# Designing a minibinder for a LuxR-family regulator: greasy helix, charged rim

A largely greasy surface gives a binder plenty to hold, but few features to tell one pose from another. The site here poses that problem. One side is a target helix lined with leucine, valine and alanine; the other is a strand surface where aromatic and aliphatic side chains sit among arginines and glutamines. A binder has to cover the greasy parts and still satisfy the polar groups around them.

The target is a regulatory protein of the LuxR family from Opitutae, possibly a single domain of it. The binder is an 80-residue minibinder with two long helices joined by a loop. Structures and binding effects alike are computed by a model of the complex, not measured.

Target sequence: MASAVESKLRDLLELAQVVLDDLPVGLLVLSAHGKPLWFNREAEVVCAVWNRTPLRRDALPLKRADFTVPEVLWKECQALLAADNPARAAPDARIIGEADRGLHAVIRLQRRPGRTGPPACFLQLDYRRPRGDRDRPISPGALSLLSRLTFREREVALRVRDGLTTEEIAKELRRSKLTIKTQLAGIFRKLGVANRSRVTAMLNR

Starting binder sequence: RKELRKLERQFDLFIDVLAFFMEFSKESKSSFSDFGSSSSSSDFDFFSRTSWIFSDFAELFKAFKEAKALLKREEKRRRR

Predicted structure:
Amino acid sequence: MASAVESKLRDLLELAQVVLDDLPVGLLVLSAHGKPLWFNREAEVVCAVWNRTPLRRDALPLKRADFTVPEVLWKECQALLAADNPARAAPDARIIGEADRGLHAVIRLQRRPGRTGPPACFLQLDYRRPRGDRDRPISPGALSLLSRLTFREREVALRVRDGLTTEEIAKELRRSKLTIKTQLAGIFRKLGVANRSRVTAMLNR
Amino acid sequence: RKELRKLERQFDLFIDVLAFFMEFSKESKSSFSDFGSSSSSSDFDFFSRTSWIFSDFAELFKAFKEAKALLKREEKRRRR
Repeated sequence: MASAVESKLRDLLELAQVVLDDLPVGLLVLSAHGKPLWFNREAEVVCAVWNRTPLRRDALPLKRADFTVPEVLWKECQALLAADNPARAAPDARIIGEADRGLHAVIRLQRRPGRTGPPACFLQLDYRRPRGDRDRPISPGALSLLSRLTFREREVALRVRDGLTTEEIAKELRRSKLTIKTQLAGIFRKLGVANRSRVTAMLNR
Repeated sequence: RKELRKLERQFDLFIDVLAFFMEFSKESKSSFSDFGSSSSSSDFDFFSRTSWIFSDFAELFKAFKEAKALLKREEKRRRR
């Protein structure tokens, strides 16, 4: 009886993690001592980009990368914690980023009602990938979409994701423009989309 | 036991995460309108996609609260 309840609860936790790992936004929770209490996949990606840790596109998400919180984000968390006074309203959220790299973070303290002790730091991380960045990580959702395509279609779809034109793709893959157009039509049909802009949007989720 | 206590802490954490994100999404409505203006609405419906994400969070949030209530009842039952 307790084993059946525990199993159902574990299944729900696993489902929630899968759902949150598909989000195009990083979610990260740190303790008052800087320990990651929880994070999703996009948070790992954004932190790695922020730290300039190399990510191999074809290696993800096969293995979870080592997680390191950018020091600048932790320093902002410490500033919020130092300014926090339980007798007063929580400090305003902090916004920090490197806009020229498309990186932003919103940092808030979350006081835990009914609990004693210091608050947790809640970080929402955003990375707006440039359209030509071929080193962008491929999300689990995008990998699932690519798995529906043939090998040759995947080669085309990835270059569409990277912002290449039909002509550029034809040159790079050494295929005719007609062949590329035929392969694009197959991609559109298999993914249920009408045009290449939609392919780019689906693969950059 | 210690397994149930660990599960309870994990549920509390997920409840806090879901509540925070749902609340934060409401505060980000101005960024919302700017994003929608730069894409074709028929091919990439940002509002439908955002609505889907929010709906899943609300359903998970409710499921987690119900699961925590079940856990509390099981703990009470065990003490007797």

In the starting model, binder helix 1 runs between the two surfaces. Its Phe11 and Phe14 meet the target's helix, while Phe20 and Phe24 face the target's strands. Binder helix 2 adds Leu60, Ala63 and Phe64 against the target's helix. Each variant below is compared with the reference, meaning the best design so far.

## p.Phe11Ala + p.Val17Ile

Both edits are in binder helix 1. Phe11 touches target Leu9, Leu12 and Leu13; Val17 touches target Trp38 and Phe122.

Predicted binding is stronger, and the variant becomes the reference. Ala11 keeps only Leu9, while Ile17 contacts Val29 and Trp38. Isoleucine's extra aliphatic surface may suit this greasy spot, but the two edits are not separated.

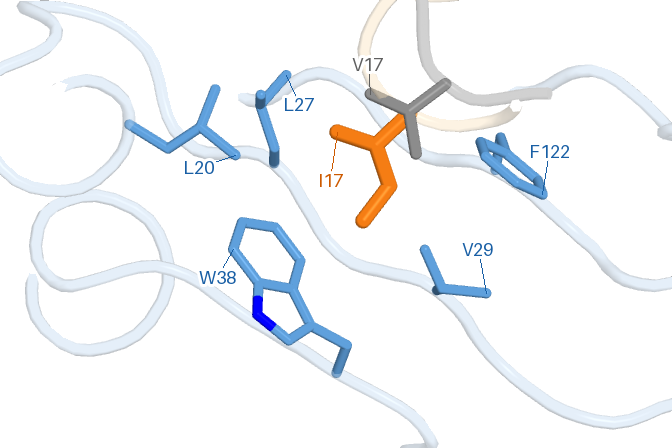
Close-up of p.Val17Ile near target Leu20, Leu27, Val29, Trp38 and Phe122, with the old side chain gray, the new one orange and the target blue. In every panel, a dashed line is a polar contact in that particular model; the text follows the consensus of the predictions, so the two can differ.

## p.Arg49Tyr + p.Ile53Thr + p.Phe57Ile

Arg49 and Ile53 lie in the binder's loop, and Phe57 is in helix 2. Arg49 rests on target Pro24 but sits near Arg136, another positive charge. Ile53 meets target Leu23 and Pro140, and Phe57 meets Leu20 and Leu23.

The modelled interface improves, so all three edits are carried forward. Tyr49 keeps Pro24, and its backbone hydrogen-bonds to target Arg196. Thr53 and Ile57 make only marginal contact, yet the pose shifts and binder Thr50 gains a hydrogen bond to target Asp22. Relief of the repulsion between arginines may contribute.

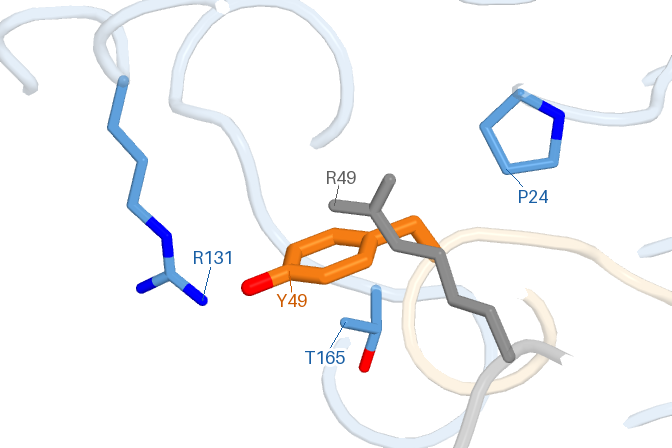
Close-up of p.Arg49Tyr near target Pro24, Arg131 and Thr165, with the old binder laid onto the new pose.

## p.Ser25Tyr + p.Asp45Arg

Ser25, in helix 1, and Asp45, in the loop, have no steady contact with the target.

Predicted affinity increases, and this variant becomes the new reference. Tyr25 still has no steady partner, but Arg45 forms a salt bridge with target Asp126. That pairing of opposite charges is a plausible source of the gain, although the pose also shifts.

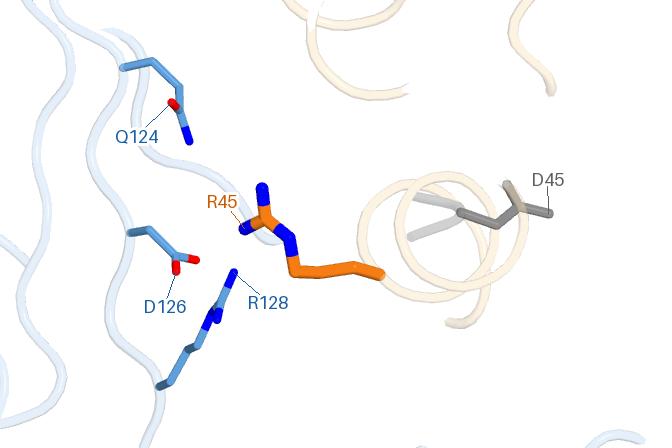
Close-up of p.Asp45Arg near target Gln124, Asp126 and Arg128, with the old binder laid onto the new pose.

## p.Phe20Thr + p.Leu60Tyr

Phe20, in helix 1, covers target Arg108, Phe122, Leu123 and Gln124. Leu60, in helix 2, nestles against target Leu15, Ala16 and Val19.

This variant is expected to be a much weaker binder, and the reference stays. Thr20 keeps Phe122 and hydrogen-bonds to Gln110. Tyr60 hydrogen-bonds to the backbone of target Leu12 and Ala16. Elsewhere, binder Glu23 loses its salt bridge with target Arg108. The new hydrogen bonds apparently do not make up for the lost greasy surface at position 20.

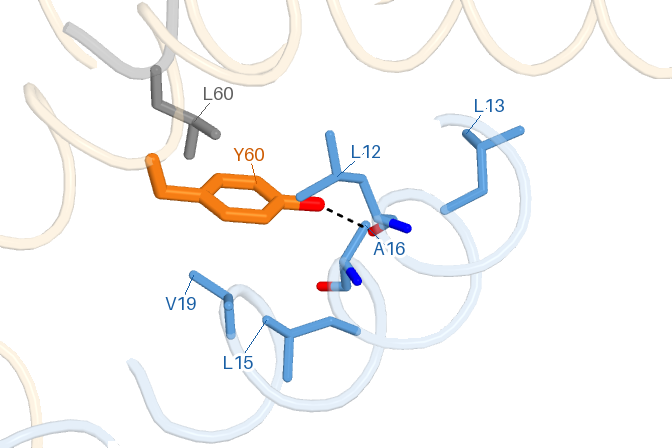
Close-up of p.Leu60Tyr near target Leu12, Leu13, Leu15, Ala16 and Val19.

## p.Phe20Leu + p.Arg45Trp + p.Ser51Thr

Phe20 returns to the test with the same four target contacts. Arg45 holds its salt bridge with target Asp126, and Ser51, also in the loop, lies at the edge of Asp22.

Predicted binding is weaker, so the reference is unchanged. Leu20 reaches only Gln110 and Phe122, Trp45 moves to Arg128, and Thr51 changes little. The Glu23 salt bridge with Arg108 is lost again. Leucine is greasy but smaller than phenylalanine, which may leave the strand surface less covered.

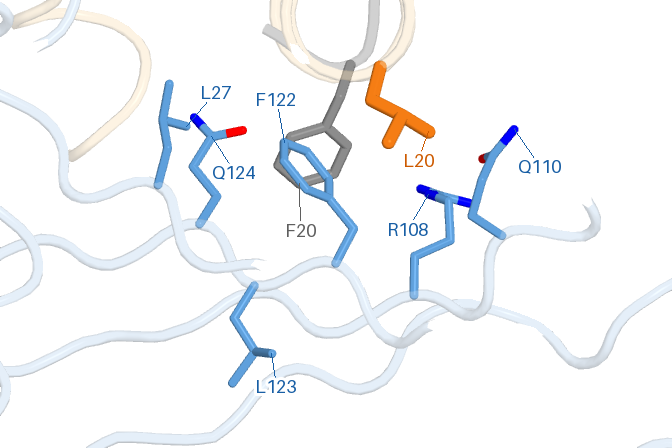
Close-up of p.Phe20Leu near target Leu27, Arg108, Gln110, Phe122, Leu123 and Gln124.

## p.Leu7Phe + p.Leu60Phe

Leu7, in helix 1, contacts target Glu6 and Arg10. Leu60 contacts Leu15, Ala16 and Val19.

The modelled interface deteriorates sharply, and the edits are dropped. Phe7 trades Glu6 for Leu13, while Phe60 trades Val19 for Leu12. These swaps do not explain so large a drop; the bulk of two added aromatic rings is one possible cause.

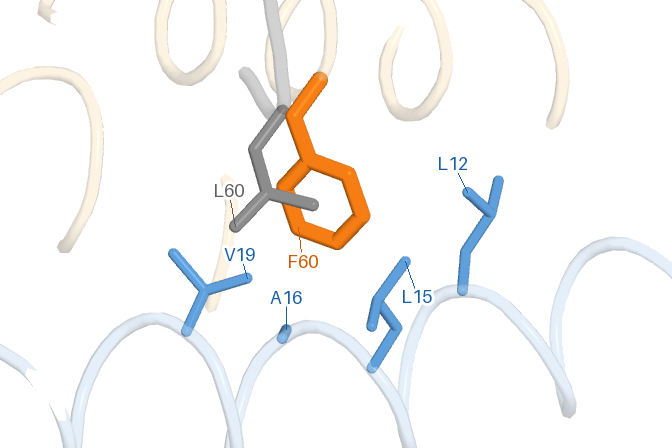
Close-up of p.Leu60Phe near target Leu12, Leu15, Ala16 and Val19.

## p.Leu7Gln + p.Gln10Lys + p.Glu27Trp

All three positions are in helix 1. Leu7 touches target Glu6 and Arg10, Gln10 touches Leu13, and Glu27 forms a salt bridge with Arg108.

The combination is computed to be unfavorable, and the reference remains in place. Gln7 now meets Leu9 and Leu13, Lys10 keeps Leu13, and Trp27 finds no steady partner. Losing the negative charge opposite Arg108 probably hurts, though its share cannot be isolated.

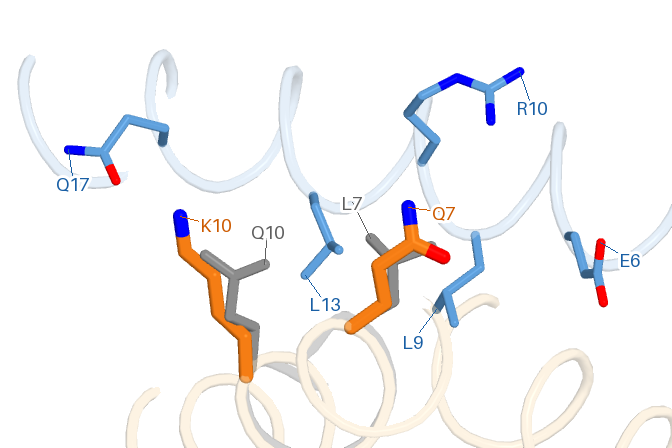
Close-up of p.Leu7Gln and p.Gln10Lys near target Glu6, Leu9, Arg10, Leu13 and Gln17.

## p.Phe24Arg

Phe24, in helix 1, lies against target Val106 and Gln124. This edit is tested alone.

Predicted affinity increases, and p.Phe24Arg joins the reference. Arg24 still covers Val106 and adds a hydrogen bond to Gln124. Arginine probably suits this mixed spot because it offers both a long aliphatic stretch and a polar end.

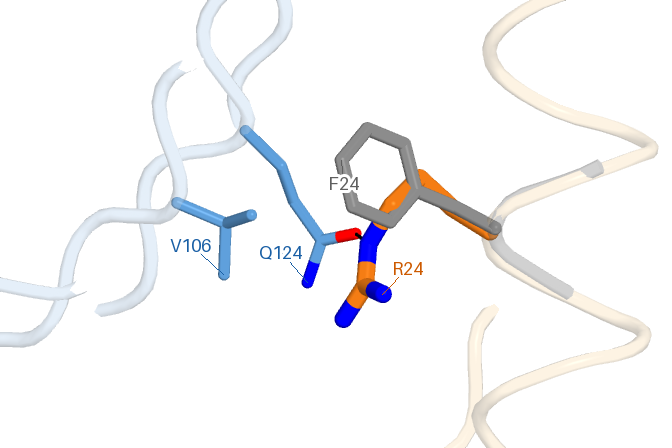
Close-up of p.Phe24Arg near target Val106 and Gln124, with the old binder laid onto the new pose.

## p.Phe20Lys + p.Phe21Met

In the updated reference, Phe20 also touches target Leu27. Its neighbor Phe21 fills in against target Leu23, Val25 and Leu27.

Predicted binding is much weaker, so neither edit is kept. Lys20 retains only Phe122, and Met21 only Leu20. The pose shifts, and the salt bridge from Glu23 to Arg108 disappears. Replacing two aromatic side chains with a charged and a flexible one likely costs greasy coverage.

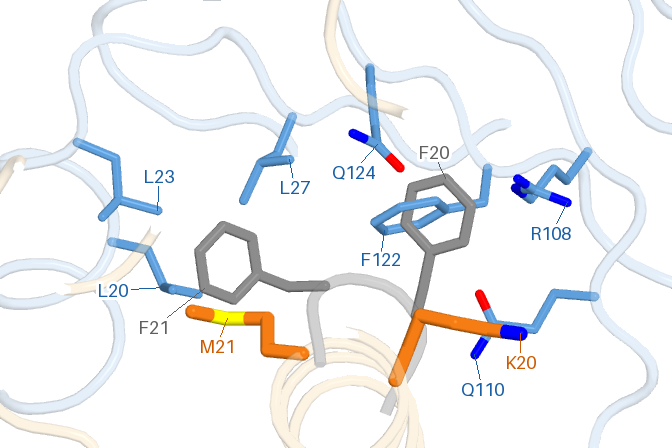
Close-up of p.Phe20Lys and p.Phe21Met near target Leu20, Leu23, Leu27, Arg108, Gln110, Phe122 and Gln124.

## p.Asp34Thr

Asp34 is in the binder's loop, with no steady target contact.

Predicted binding is essentially unchanged, and the reference stays. Thr34 makes no steady contact either, which fits a position away from the interface.

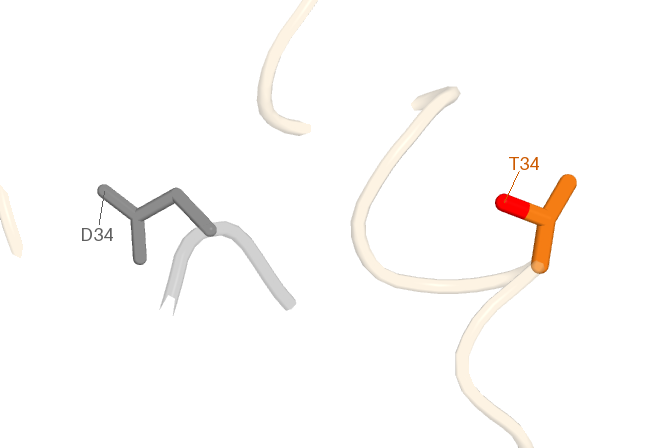
Close-up of p.Asp34Thr, with the old binder laid onto the new pose and no target residue close enough to be drawn.

## p.Phe20Glu + p.Phe46Arg

Phe20 has its five contacts across the strand surface and Leu27. Phe46, in the loop, rests on target Val25.

This is expected to be a weaker binder, and the edits are not carried forward. Glu20 keeps only Phe122, Arg46 has no steady contact, and Glu23 again loses Arg108. Two greasy contacts have given way to charge, a likely penalty here.

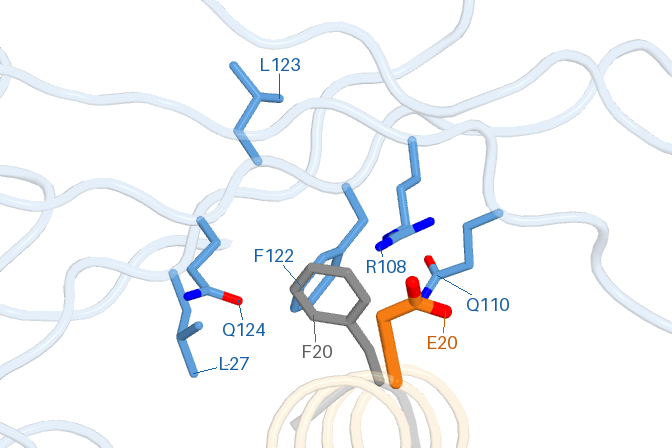
Close-up of p.Phe20Glu near target Leu27, Arg108, Gln110, Phe122, Leu123 and Gln124.

## p.Trp52Phe + p.Arg77Met

Trp52, in the loop, touches target Val19 and Asp22 and hydrogen-bonds to Asp22. Arg77, near the end of helix 2, has no steady contact.

The modelled interface is about as favorable as before, so the reference is retained. Phe52 loses the hydrogen bond but adds Val18 to its contacts; Met77 remains without a partner. Another aromatic ring seems able to cover much the same surface.

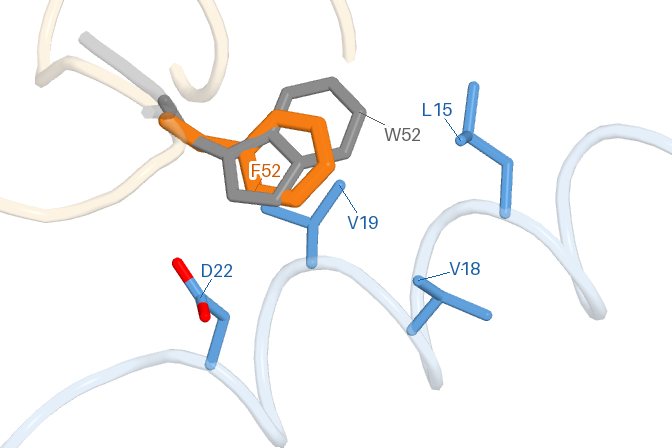
Close-up of p.Trp52Phe near target Leu15, Val18, Val19 and Asp22.

## p.Asp12Tyr + p.Ile17Trp + p.Thr50Ser

In helix 1, the backbone of Asp12 hydrogen-bonds to target Arg112, and Ile17 sits against Val29 and Trp38. Thr50, in the loop, touches Asp22.

Predicted affinity decreases greatly, and the reference holds. The model no longer settles on a reliable placement, so there are no new contacts to interpret. Tryptophan may be too large for the space that Ile17 fills, but the other edits could also matter.

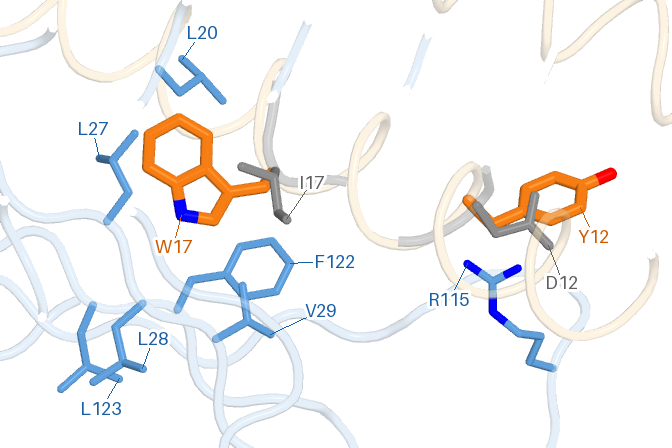
Close-up of p.Asp12Tyr and p.Ile17Trp near target Leu20, Leu27, Leu28, Val29, Arg115, Phe122 and Leu123.

## p.Leu4Asp + p.Arg24Lys + p.Asp34Gln

Leu4, at the start of helix 1, touches target Glu6. Arg24 covers Val106 and hydrogen-bonds to Gln124, while Asp34 has no steady contact.

The variant is computed to be less favorable, so the reference is kept. Asp4 places a negative charge near Glu6, a probable source of repulsion. Lys24 keeps Val106 but not the hydrogen bond, and Gln34 remains without a steady contact.

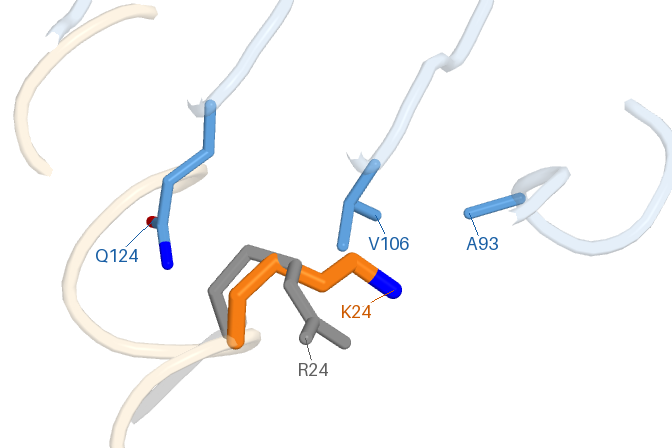
Close-up of p.Arg24Lys near target Ala93, Val106 and Gln124.

## p.Ala63Lys + p.Phe64Trp

Both residues are in helix 2, facing the target's helix. Ala63 touches Leu12; Phe64 touches Leu9, Leu12, Leu13 and Ala16.

Predicted binding is much weaker, and the edits are rejected. Lys63 still touches Leu12, and Trp64 loses only Leu9, though the pose shifts. The contacts alone do not account for the size of the drop; added bulk and charge against a greasy helix may be poorly tolerated.

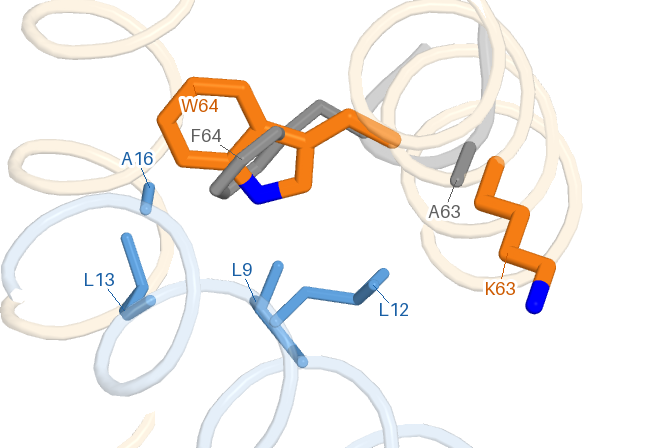
Close-up of p.Ala63Lys and p.Phe64Trp near target Leu9, Leu12, Leu13 and Ala16.

## The final design

The overall best is the reference set by p.Phe24Arg, which also carries the edits from the first three variants. Its predicted binding is far stronger than that of the starting design.

Final binder sequence: RKELRKLERQADLFIDILAFFMERYKESKSSFSDFGSSSSSSDFRFFSYTSWTFSDIAELFKAFKEAKALLKREEKRRRR

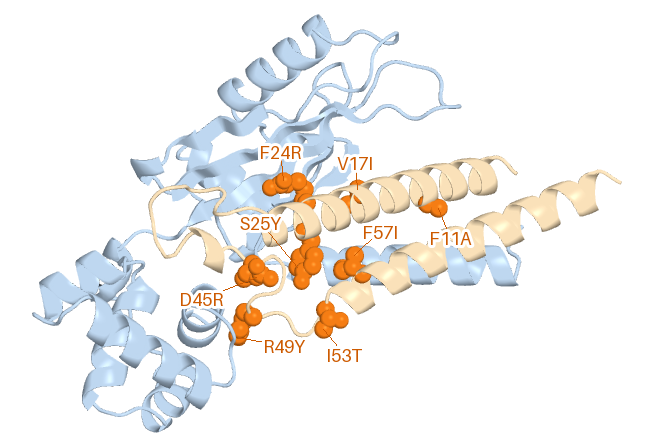
The whole final complex, with the target pale blue, the binder pale orange and the side chains that differ from the start shown as orange spheres.

## What this target wants from a binder

The predictions favor a large aromatic side chain at position 20, set against target Leu27, Arg108, Phe122, Leu123 and Gln124. Threonine, leucine, lysine and glutamate all appear there in weaker variants, though always alongside other edits. Phe21 covers neighboring Leu23, Val25 and Leu27, and is best kept on similar, if less isolated, evidence.

Position 24 has the clearest lesson, because p.Phe24Arg was tested alone: beside Val106 and Gln124, the favored side chain is long and can also hydrogen-bond. Nearby, an acidic Glu23 pairs with Arg108 and is worth preserving.

Against the target's helix, the predictions favor leucine at positions 7 and 60, alanine at 63 and phenylalanine at 64. Larger or more polar replacements there coincide with weaker predicted binding, but none was tested alone. Isoleucine is the best-supported choice at 17, and a greasy residue at 4 avoids putting a negative charge near Glu6.

In the loop, an aromatic residue at 52 covers Val19 and Asp22. Arg45 accompanied a gain, but its salt bridge with Asp126 is not among the final modelled contacts, so its role is less certain. Position 34 appears free to vary, at least to threonine. Above all, the predictions advise against trading greasy contacts for charge, or adding bulk where the helices already fit closely.